# Mutations in an antibody Fv directed at a DUF4279 domain-containing protein

The target was a DUF4279 domain-containing protein from Pseudomonadota.

Target sequence: MESYIELSVISSILCSDEIVNFLGMPADKNWNTGDKIENTIMVEKESGWLIKSKKIKNVELDIQINSIINRIKGIEYKFKEISTLNETDVQLSAVIYYEEEPPLFFKKEIITWLSEIGASVDIDLYAI

Starting Fv, numbered sequentially along each chain: VH: EVQLLESGGGLVQPGGSLRLSCAASGFTVSDYEMNWVRQAPGKGLEWVSSISSRRGRTYYADSVKGRFTISRDNSKNTLYLQMNSLRAEDTAVYYCAGQFGRGGMSVWGQGTTVTVSS VL: DIQMTQSPSSLSASVGDRVTITCRSSQRISKLLNWYQQKPGKAPKLLIFVASTLRSGVPSRFRGSGSETDFTLTISGLQPEDSATYYCQQSYKQPSTFGGGTKVEIK

Modelled complex:
Amino acid sequence: MESYIELSVISSILCSDEIVNFLGMPADKNWNTGDKIENTIMVEKESGWLIKSKKIKNVELDIQINSIINRIKGIEYKFKEISTLNETDVQLSAVIYYEEEPPLFFKKEIITWLSEIGASVDIDLYAI
Amino acid sequence: EVQLLESGGGLVQPGGSLRLSCAASGFTVSDYEMNWVRQAPGKGLEWVSSISSRRGRTYYADSVKGRFTISRDNSKNTLYLQMNSLRAEDTAVYYCAGQFGRGGMSVWGQGTTVTVSS
Amino acid sequence: DIQMTQSPSSLSASVGDRVTITCRSSQRISKLLNWYQQKPGKAPKLLIFVASTLRSGVPSRFRGSGSETDFTLTISGLQPEDSATYYCQQSYKQPSTFGGGTKVEIK
Repeated sequence: MESYIELSVISSILCSDEIVNFLGMPADKNWNTGDKIENTIMVEKESGWLIKSKKIKNVELDIQINSIINRIKGIEYKFKEISTLNETDVQLSAVIYYEEEPPLFFKKEIITWLSEIGASVDIDLYAI
Repeated sequence: EVQLLESGGGLVQPGGSLRLSCAASGFTVSDYEMNWVRQAPGKGLEWVSSISSRRGRTYYADSVKGRFTISRDNSKNTLYLQMNSLRAEDTAVYYCAGQFGRGGMSVWGQGTTVTVSS
Repeated sequence: DIQMTQSPSSLSASVGDRVTITCRSSQRISKLLNWYQQKPGKAPKLLIFVASTLRSGVPSRFRGSGSETDFTLTISGLQPEDSATYYCQQSYKQPSTFGGGTKVEIK
């Protein structure tokens, strides 16, 4: 099993610089509406701000989620605030490549943290 | 070639119901925030309801909550406003409008008139 | 809810004049304020978005400025076709709200 975690802020009304300024935190990756999507003919329909964990084999998801928790410690309330803006979403994404069906388990502390930052959860599972 | 076309307005008695339709062409309704905005005779613009682009979250002005329901039918590329328990103060021209990202409400229909009168 | 206070409610000016319309929000809304023009019997028409960006095809005599709570629409060199009602509107938070409008008349 190989996986990584992303925390993203996606908006159709804020640009990436505005998201950075709102959060007070630079992104690992950002983009704006109309930017070309690498290796495609498509363009971005929304602006985004994203941080991610390292892609690691045979590591439990909660360890990778904790690395994101630590990166935003002290500014969780900013994520909650930005999630209330029009057409703006905070999302935690788990991207998982597996051979056998992985156990998916979220501790109460992680669920509480997701609520505190106003995040939804998205899980992308890829059988290999 | 982007267009919005409202229909379903008319004369109705207080307490009655109407369903407004807004047919979209040149874009996909579910890709954008869609809005209903009304204008009473001689008055300014009043936002009534919105449906968000991605998650379909719905929002209502306090004056219409519990009486009006916004919805969309993606197979028909059409936005709706179901209006129940109509009151005289709901008399207005009703516009549908699309918000295209940061560009504000850049596409408007021509409006459909709702008259609530005995 | 974010209230939008627009002033003046009406004004009368001559062709060639510079007119100024103000819009104040009850909360900070960054630059997410839009301006609309509406002529009698017609749907509103977007002029300016993100406080200061002119929509394609809008004459350069229209200018928007401001941020956070205080916004201005300026028409430099007023023309007869600019006779209309102008509205501001914030798109920062739901519920989306309009100002009360400013009716511009030509003397």

All structures and binding effects described here were computed, and none was measured.

## Light-chain L32W and K93S

Relative to the starting design, the first reference, light-chain L32W with K93S was predicted to reduce binding sharply. Light-chain Leu32 had rested against target Ile13, and light-chain Lys93 against target Leu85. The mutant could not be placed reliably on the target. Tryptophan may have been too bulky, or serine too short to cover Leu85, but the two effects were not separated.

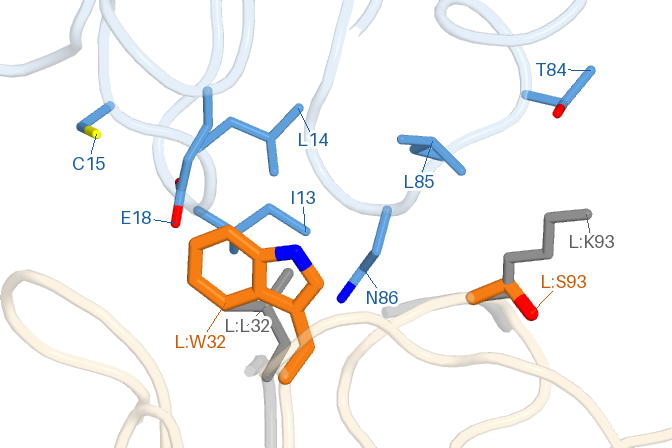
Light-chain L32W and K93S overlaid on the reference pose near target Ile13 and Leu85, with old side chains gray, new ones orange and target residues blue. In every panel, a dashed line is a polar contact in that particular model; only those that persist from model to model count as bonds in the text.

## Heavy-chain D31N and light-chain Y92F

Applied to the reference, heavy-chain D31N with light-chain Y92F was predicted to be binding-neutral. Heavy-chain Asn31 gave up the aspartate's salt bridge to target Lys45. Light-chain Phe92 kept the tyrosine's contact with target Leu85 and its backbone hydrogen bond to target Asn86. Neither the salt bridge nor the tyrosine hydroxyl appeared essential.

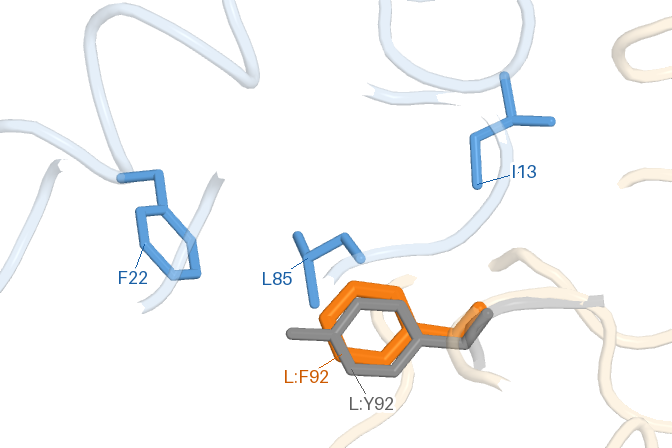
Light-chain Y92F with target Ile13, Phe22 and Leu85.

## Heavy-chain E33D

In the model, heavy-chain E33D looked like a worse binder than the reference. Glu33, in CDR-H1, had hydrogen-bonded to target Asn86 while lying close to the like charge of target Glu87. The shorter aspartate lost the bond but stayed near Glu87, probably keeping the repulsion without the compensation.

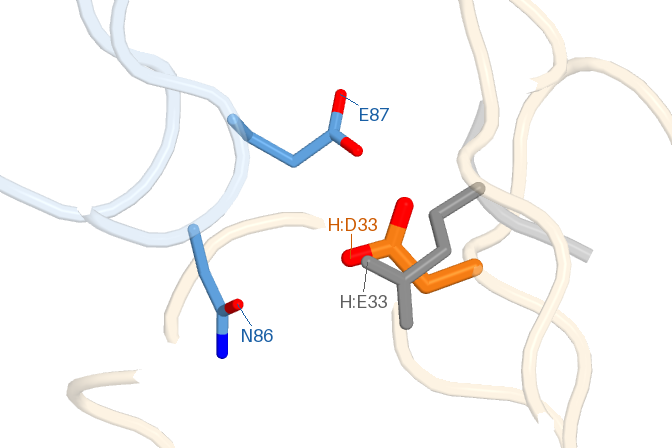
Heavy-chain E33D with target Asn86 and Glu87.

## Heavy-chain D31E and light-chain Y92D

The computed outcome for heavy-chain D31E with light-chain Y92D was a large loss against the reference. No dependable binding geometry emerged. The heavy-chain mutation preserved the charge that had paired with target Lys45, whereas the light-chain one put a carboxylate where a ring had covered target Leu85. The latter seemed the likelier cause, though it was not tested alone.

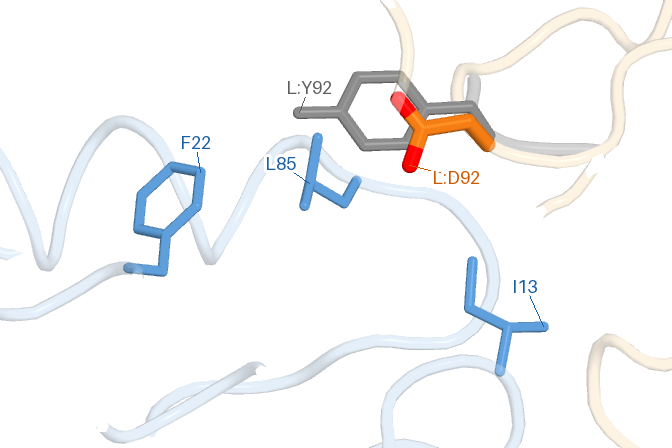
Light-chain Y92D overlaid on the reference pose, with target Ile13, Phe22 and Leu85.

## Light-chain L32N

With light-chain L32N, predicted association was disfavored relative to the reference. Leucine had packed against target Ile13, which the similarly sized but polar asparagine only grazed, suggesting that this CDR-L1 position needed a nonpolar surface. Heavy-chain Arg54 also lost its salt bridge to target Asp89.

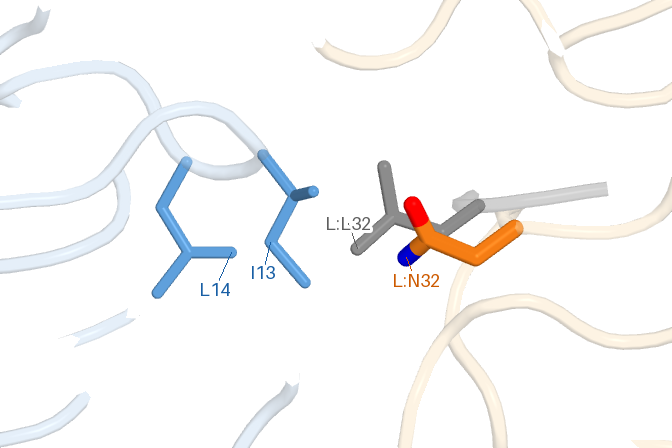
Light-chain L32N with target Ile13 and Leu14.

## Heavy-chain D31N and S53P

Heavy-chain D31N with S53P was expected to weaken the complex greatly, and the mutant had no well-defined position on the target. Heavy-chain Ser53 had hydrogen-bonded to target Glu87 through both backbone and side chain, whereas proline has neither an amide hydrogen nor a hydroxyl to donate. Since D31N had been tolerated earlier, S53P was probably responsible.

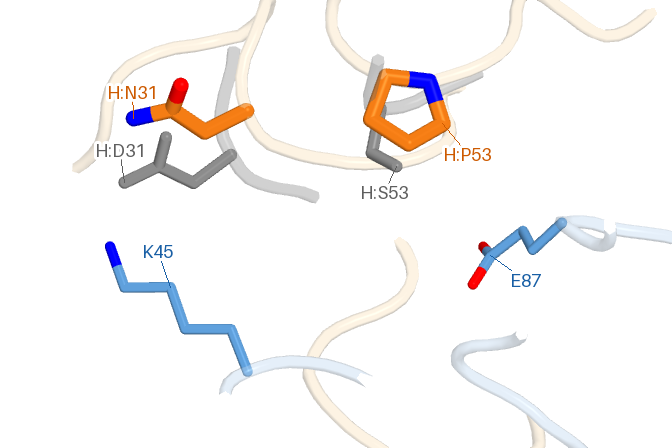
Heavy-chain S53P and D31N with target Lys45 and Glu87.

## Light-chain Q94N

The modelled effect of light-chain Q94N was to reduce binding relative to the reference. Gln94, in CDR-L3, had both hydrogen-bonded to target Asn86 and packed against it. Asparagine, one methylene shorter, kept only the bond, which suggested that the close fit mattered.

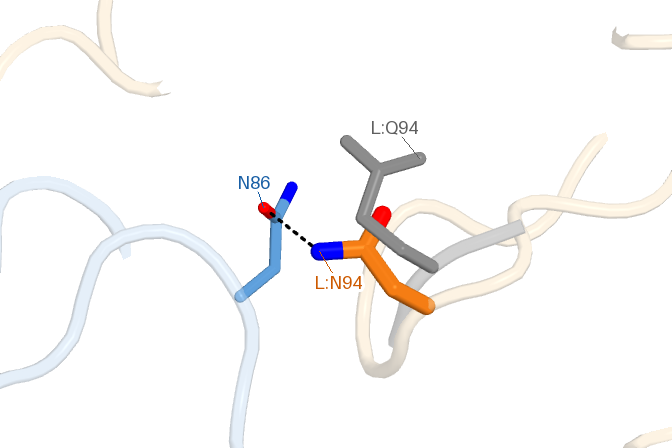
Light-chain Q94N with target Asn86.

## Heavy-chain R55K and light-chain S30F

Applied to the reference, heavy-chain R55K with light-chain S30F was predicted to favor binding, and this mutant became the new reference. Light-chain Ser30 had scarcely reached target Glu18, but phenylalanine spread across target Leu14 and the helical residues Glu18, Asn21 and Phe22. Light-chain Arg28 gained a hydrogen bond to target Asn21, and light-chain Tyr92 a contact with Leu14.

Heavy-chain Lys55 lost the arginine's salt bridge to target Asp89 and hydrogen bond to target Ser120. The added nonpolar contact was a plausible source of the gain, but neither mutation was isolated.

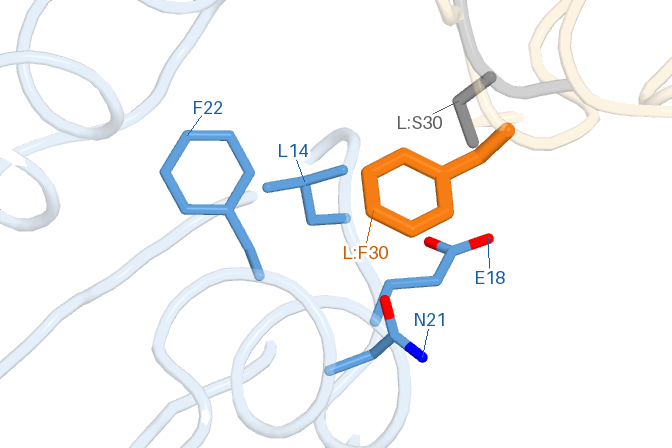
Light-chain S30F with target Leu14, Glu18, Asn21 and Phe22.

## Light-chain F30L and Y92L

The light-chain F30L and Y92L mutant looked computationally like neither a better nor a worse binder than the reference. Light-chain Leu30 retained only a marginal contact with target Leu14, and the light-chain Arg28 bond to target Asn21 disappeared. Light-chain Leu92 lost Leu14 but still engaged target Leu85 and Asn86, and heavy-chain Arg102 regained a backbone bond to target Ser12. The contacts did not readily explain why losing both rings cost so little. The mutant was not retained.

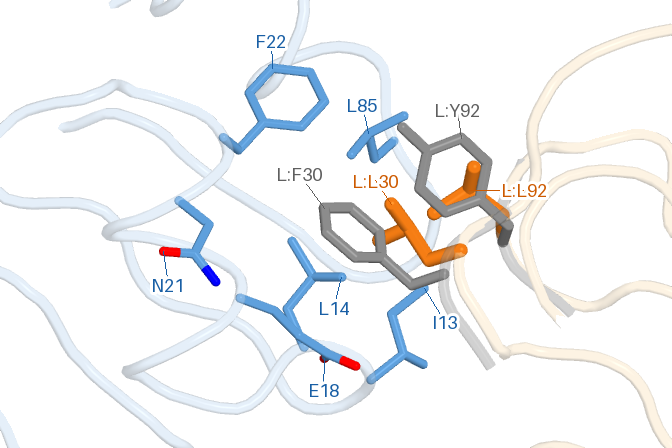
Light-chain Y92L and F30L with target Leu14, Glu18, Asn21, Phe22 and Leu85.

## Light-chain Q94P

The predicted outcome for light-chain Q94P was a gain over the reference, and it was carried forward. Proline gave up the glutamine's hydrogen bond to target Asn86 but stayed snug against that residue, while heavy-chain Arg57 gained a bond to the backbone of target Ser83. Together with Q94N, this suggested that packing outweighed hydrogen bonding here. Proline may also have stiffened the loop.

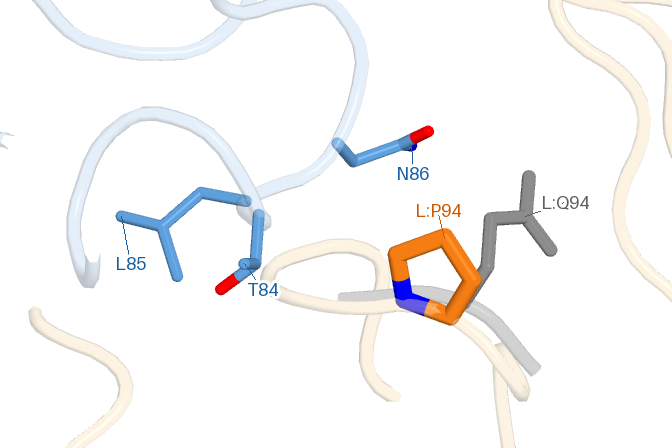
Light-chain Q94P with target Thr84, Leu85 and Asn86.

## Heavy-chain S52R

For heavy-chain S52R, computed association was disfavored relative to the reference. Serine had only brushed target Glu87, whereas arginine formed salt bridges with it and with target Asp89. Heavy-chain Lys55 also paired with Asp89, but heavy-chain Arg57 lost its bonds to Asp89 and target Ser83, and heavy-chain Arg54 its packing against target Glu46. Another long, basic residue in CDR-H2 may have displaced neighbors already serving this acidic patch.

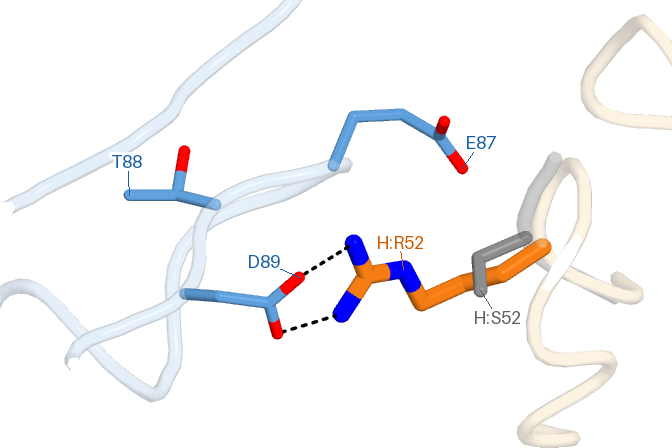
Heavy-chain S52R with target Glu87, Thr88 and Asp89.

## Light-chain S96D

Light-chain S96D was expected to leave the complex about as stable as the reference, and was not kept. Aspartate hydrogen-bonded to target Asn86, which serine had hardly contacted, but heavy-chain Glu33 lost its own bond to Asn86. One partner had apparently replaced another.

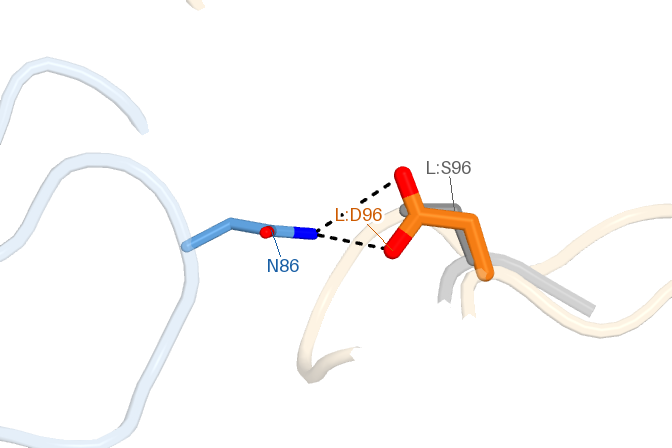
Light-chain S96D with target Asn86.

## Heavy-chain S52A and R102K

Heavy-chain S52A with R102K was predicted to reduce binding severely relative to the reference, and the placement of the Fv became uncertain. Heavy-chain Ser52 had made little contact. Heavy-chain Arg102, in CDR-H3, had lain against target Ile13, hydrogen-bonded to its backbone and formed a salt bridge with target Glu18. Lysine keeps the charge but lacks the broad guanidinium group, making R102K the likelier, though unproven, cause.

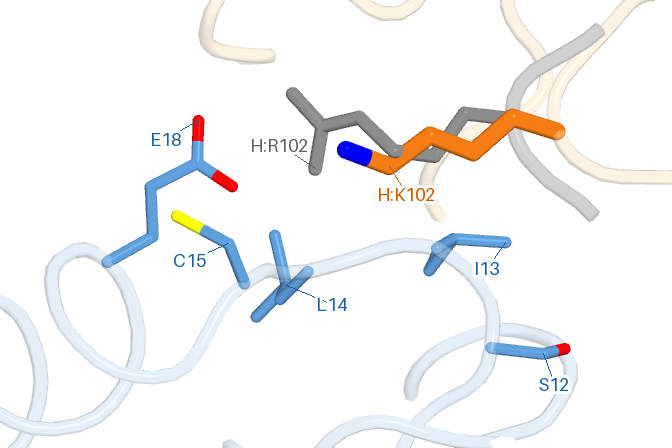
Heavy-chain R102K with target Ser12, Ile13, Leu14, Cys15 and Glu18.

## Light-chain L32R and S96T

Applied to the reference, light-chain L32R with S96T strongly disfavored predicted binding and yielded no trustworthy model of the complex. Arginine put a long, charged side chain where leucine had met target Ile13, while threonine added a methyl group near target Asn86. The loss fitted a nonpolar preference at light-chain position 32, although S96T could have contributed.

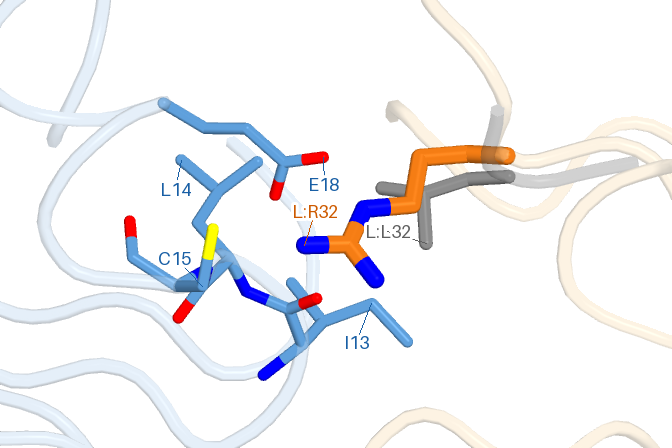
Light-chain L32R overlaid on the reference pose, with target Ile13, Leu14, Cys15 and Glu18.

## Heavy-chain G101F

The modelled heavy-chain G101F mutant looked like a worse binder than the reference. Glycine had lain at the fringe of target Ser12 and Ile13, and phenylalanine instead reached target Lys45. This added contact did not explain the loss; CDR-H3 may have depended on glycine's backbone freedom.

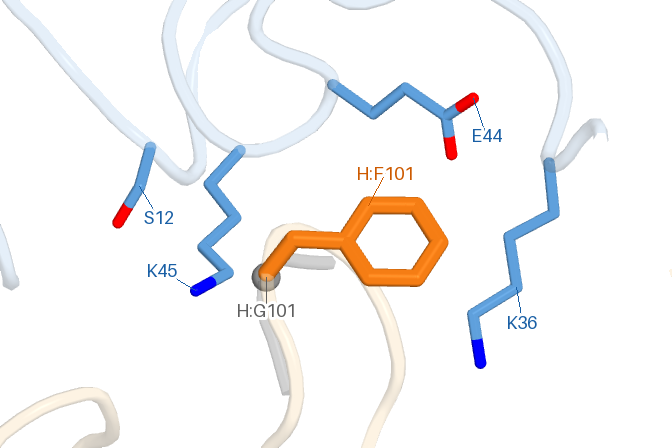
Heavy-chain G101F with target Ser12, Lys36, Glu44 and Lys45.

## Light-chain R28T and F30W

The computed outcome for light-chain R28T with F30W was a loss against the reference. Light-chain Thr28 lacked the arginine's hydrogen bond to target Asn21. Light-chain Trp30 still covered target Leu14, Glu18 and Phe22 but not Asn21. Light-chain Tyr92 also parted from Leu14, and heavy-chain Arg57 from target Ser83. The larger ring may have fitted poorly, but the mutations were not tested separately.

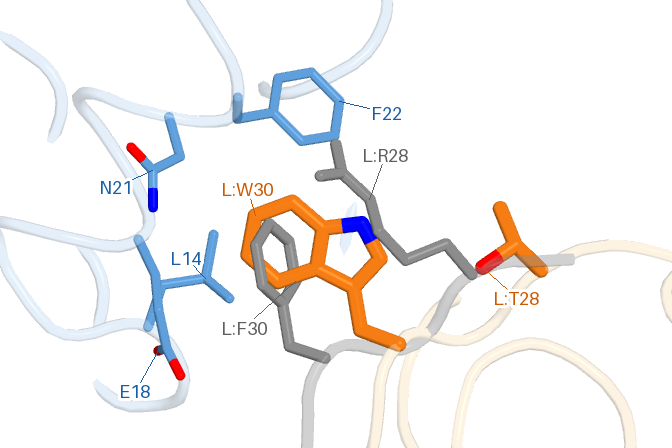
Light-chain F30W and R28T with target Leu14, Glu18, Asn21 and Phe22.

## Heavy-chain E33L and light-chain L32I

With heavy-chain E33L and light-chain L32I, predicted association was favored over the reference, and both were kept. Heavy-chain Leu33 packed against target Asn86 and Glu87 without the glutamate's charge repulsion. The glutamate's bond to Asn86 was lost, but light-chain Ser96 formed one instead. Light-chain Ile32 maintained contact with target Ile13 and added target Leu14. Either mutation, or both, could have produced the gain.

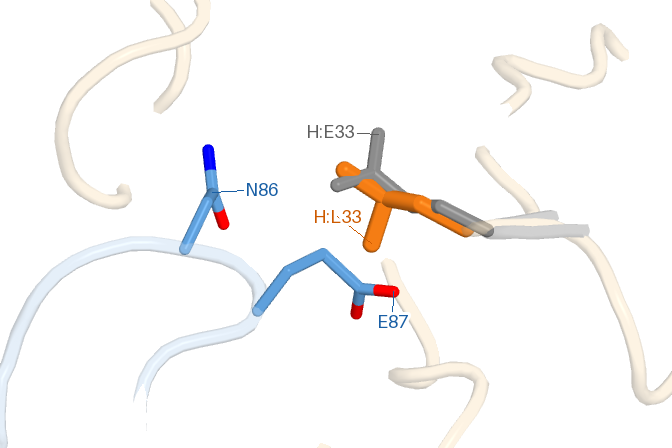
Heavy-chain E33L with target Asn86 and Glu87.

## Final design

The best design carried heavy-chain E33L and R55K and light-chain S30F, L32I and Q94P. It had a confidently modelled interface and was predicted to bind far better than the starting design.

Final Fv: VH: EVQLLESGGGLVQPGGSLRLSCAASGFTVSDYLMNWVRQAPGKGLEWVSSISSRKGRTYYADSVKGRFTISRDNSKNTLYLQMNSLRAEDTAVYYCAGQFGRGGMSVWGQGTTVTVSS VL: DIQMTQSPSSLSASVGDRVTITCRSSQRIFKILNWYQQKPGKAPKLLIFVASTLRSGVPSRFRGSGSETDFTLTISGLQPEDSATYYCQQSYKPPSTFGGGTKVEIK

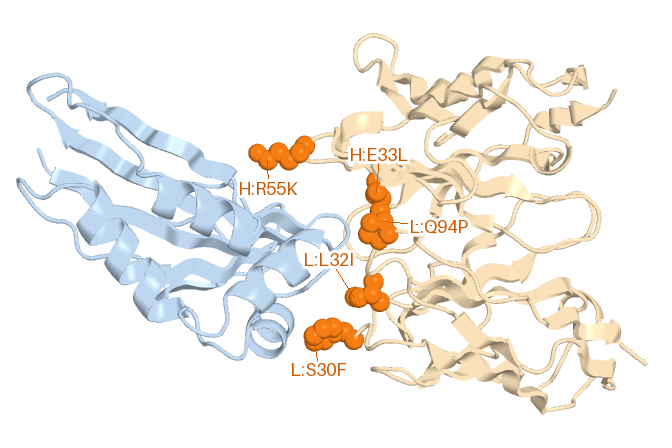
The final complex, with the target pale blue, the binder pale orange and side chains that differ from the start shown as orange spheres.

## What the predictions favored

Around target Ile13 and Leu14, the predictions favored a medium-sized aliphatic residue at light-chain position 32, with heavy-chain Arg102 reaching from this loop to target Glu18. Phenylalanine at light-chain position 30 extended the interface onto the target helix, although a mutant with leucine there fared similarly.

Around target Leu85, Asn86 and Glu87, they favored close, uncharged packing: tyrosine, phenylalanine or leucine at light-chain position 92, proline at light-chain 94 and leucine at heavy-chain 33. Heavy-chain Ser53 supplied hydrogen bonds to Glu87, and heavy-chain Arg54 and Arg57 supplied positive charge to the acidic patch of target Glu46 and Asp89.

The predictions argued against polar residues at light-chain position 32, an acid at heavy-chain 33, asparagine at light-chain 94 and bulky replacements for heavy-chain Ser52 or Gly101. On evidence from paired mutations only, they also discouraged tryptophan at light-chain 30 or 32, aspartate at light-chain 92, proline at heavy-chain 53 and lysine at heavy-chain 102. New salt bridges or hydrogen bonds brought no predicted benefit when they merely displaced existing ones.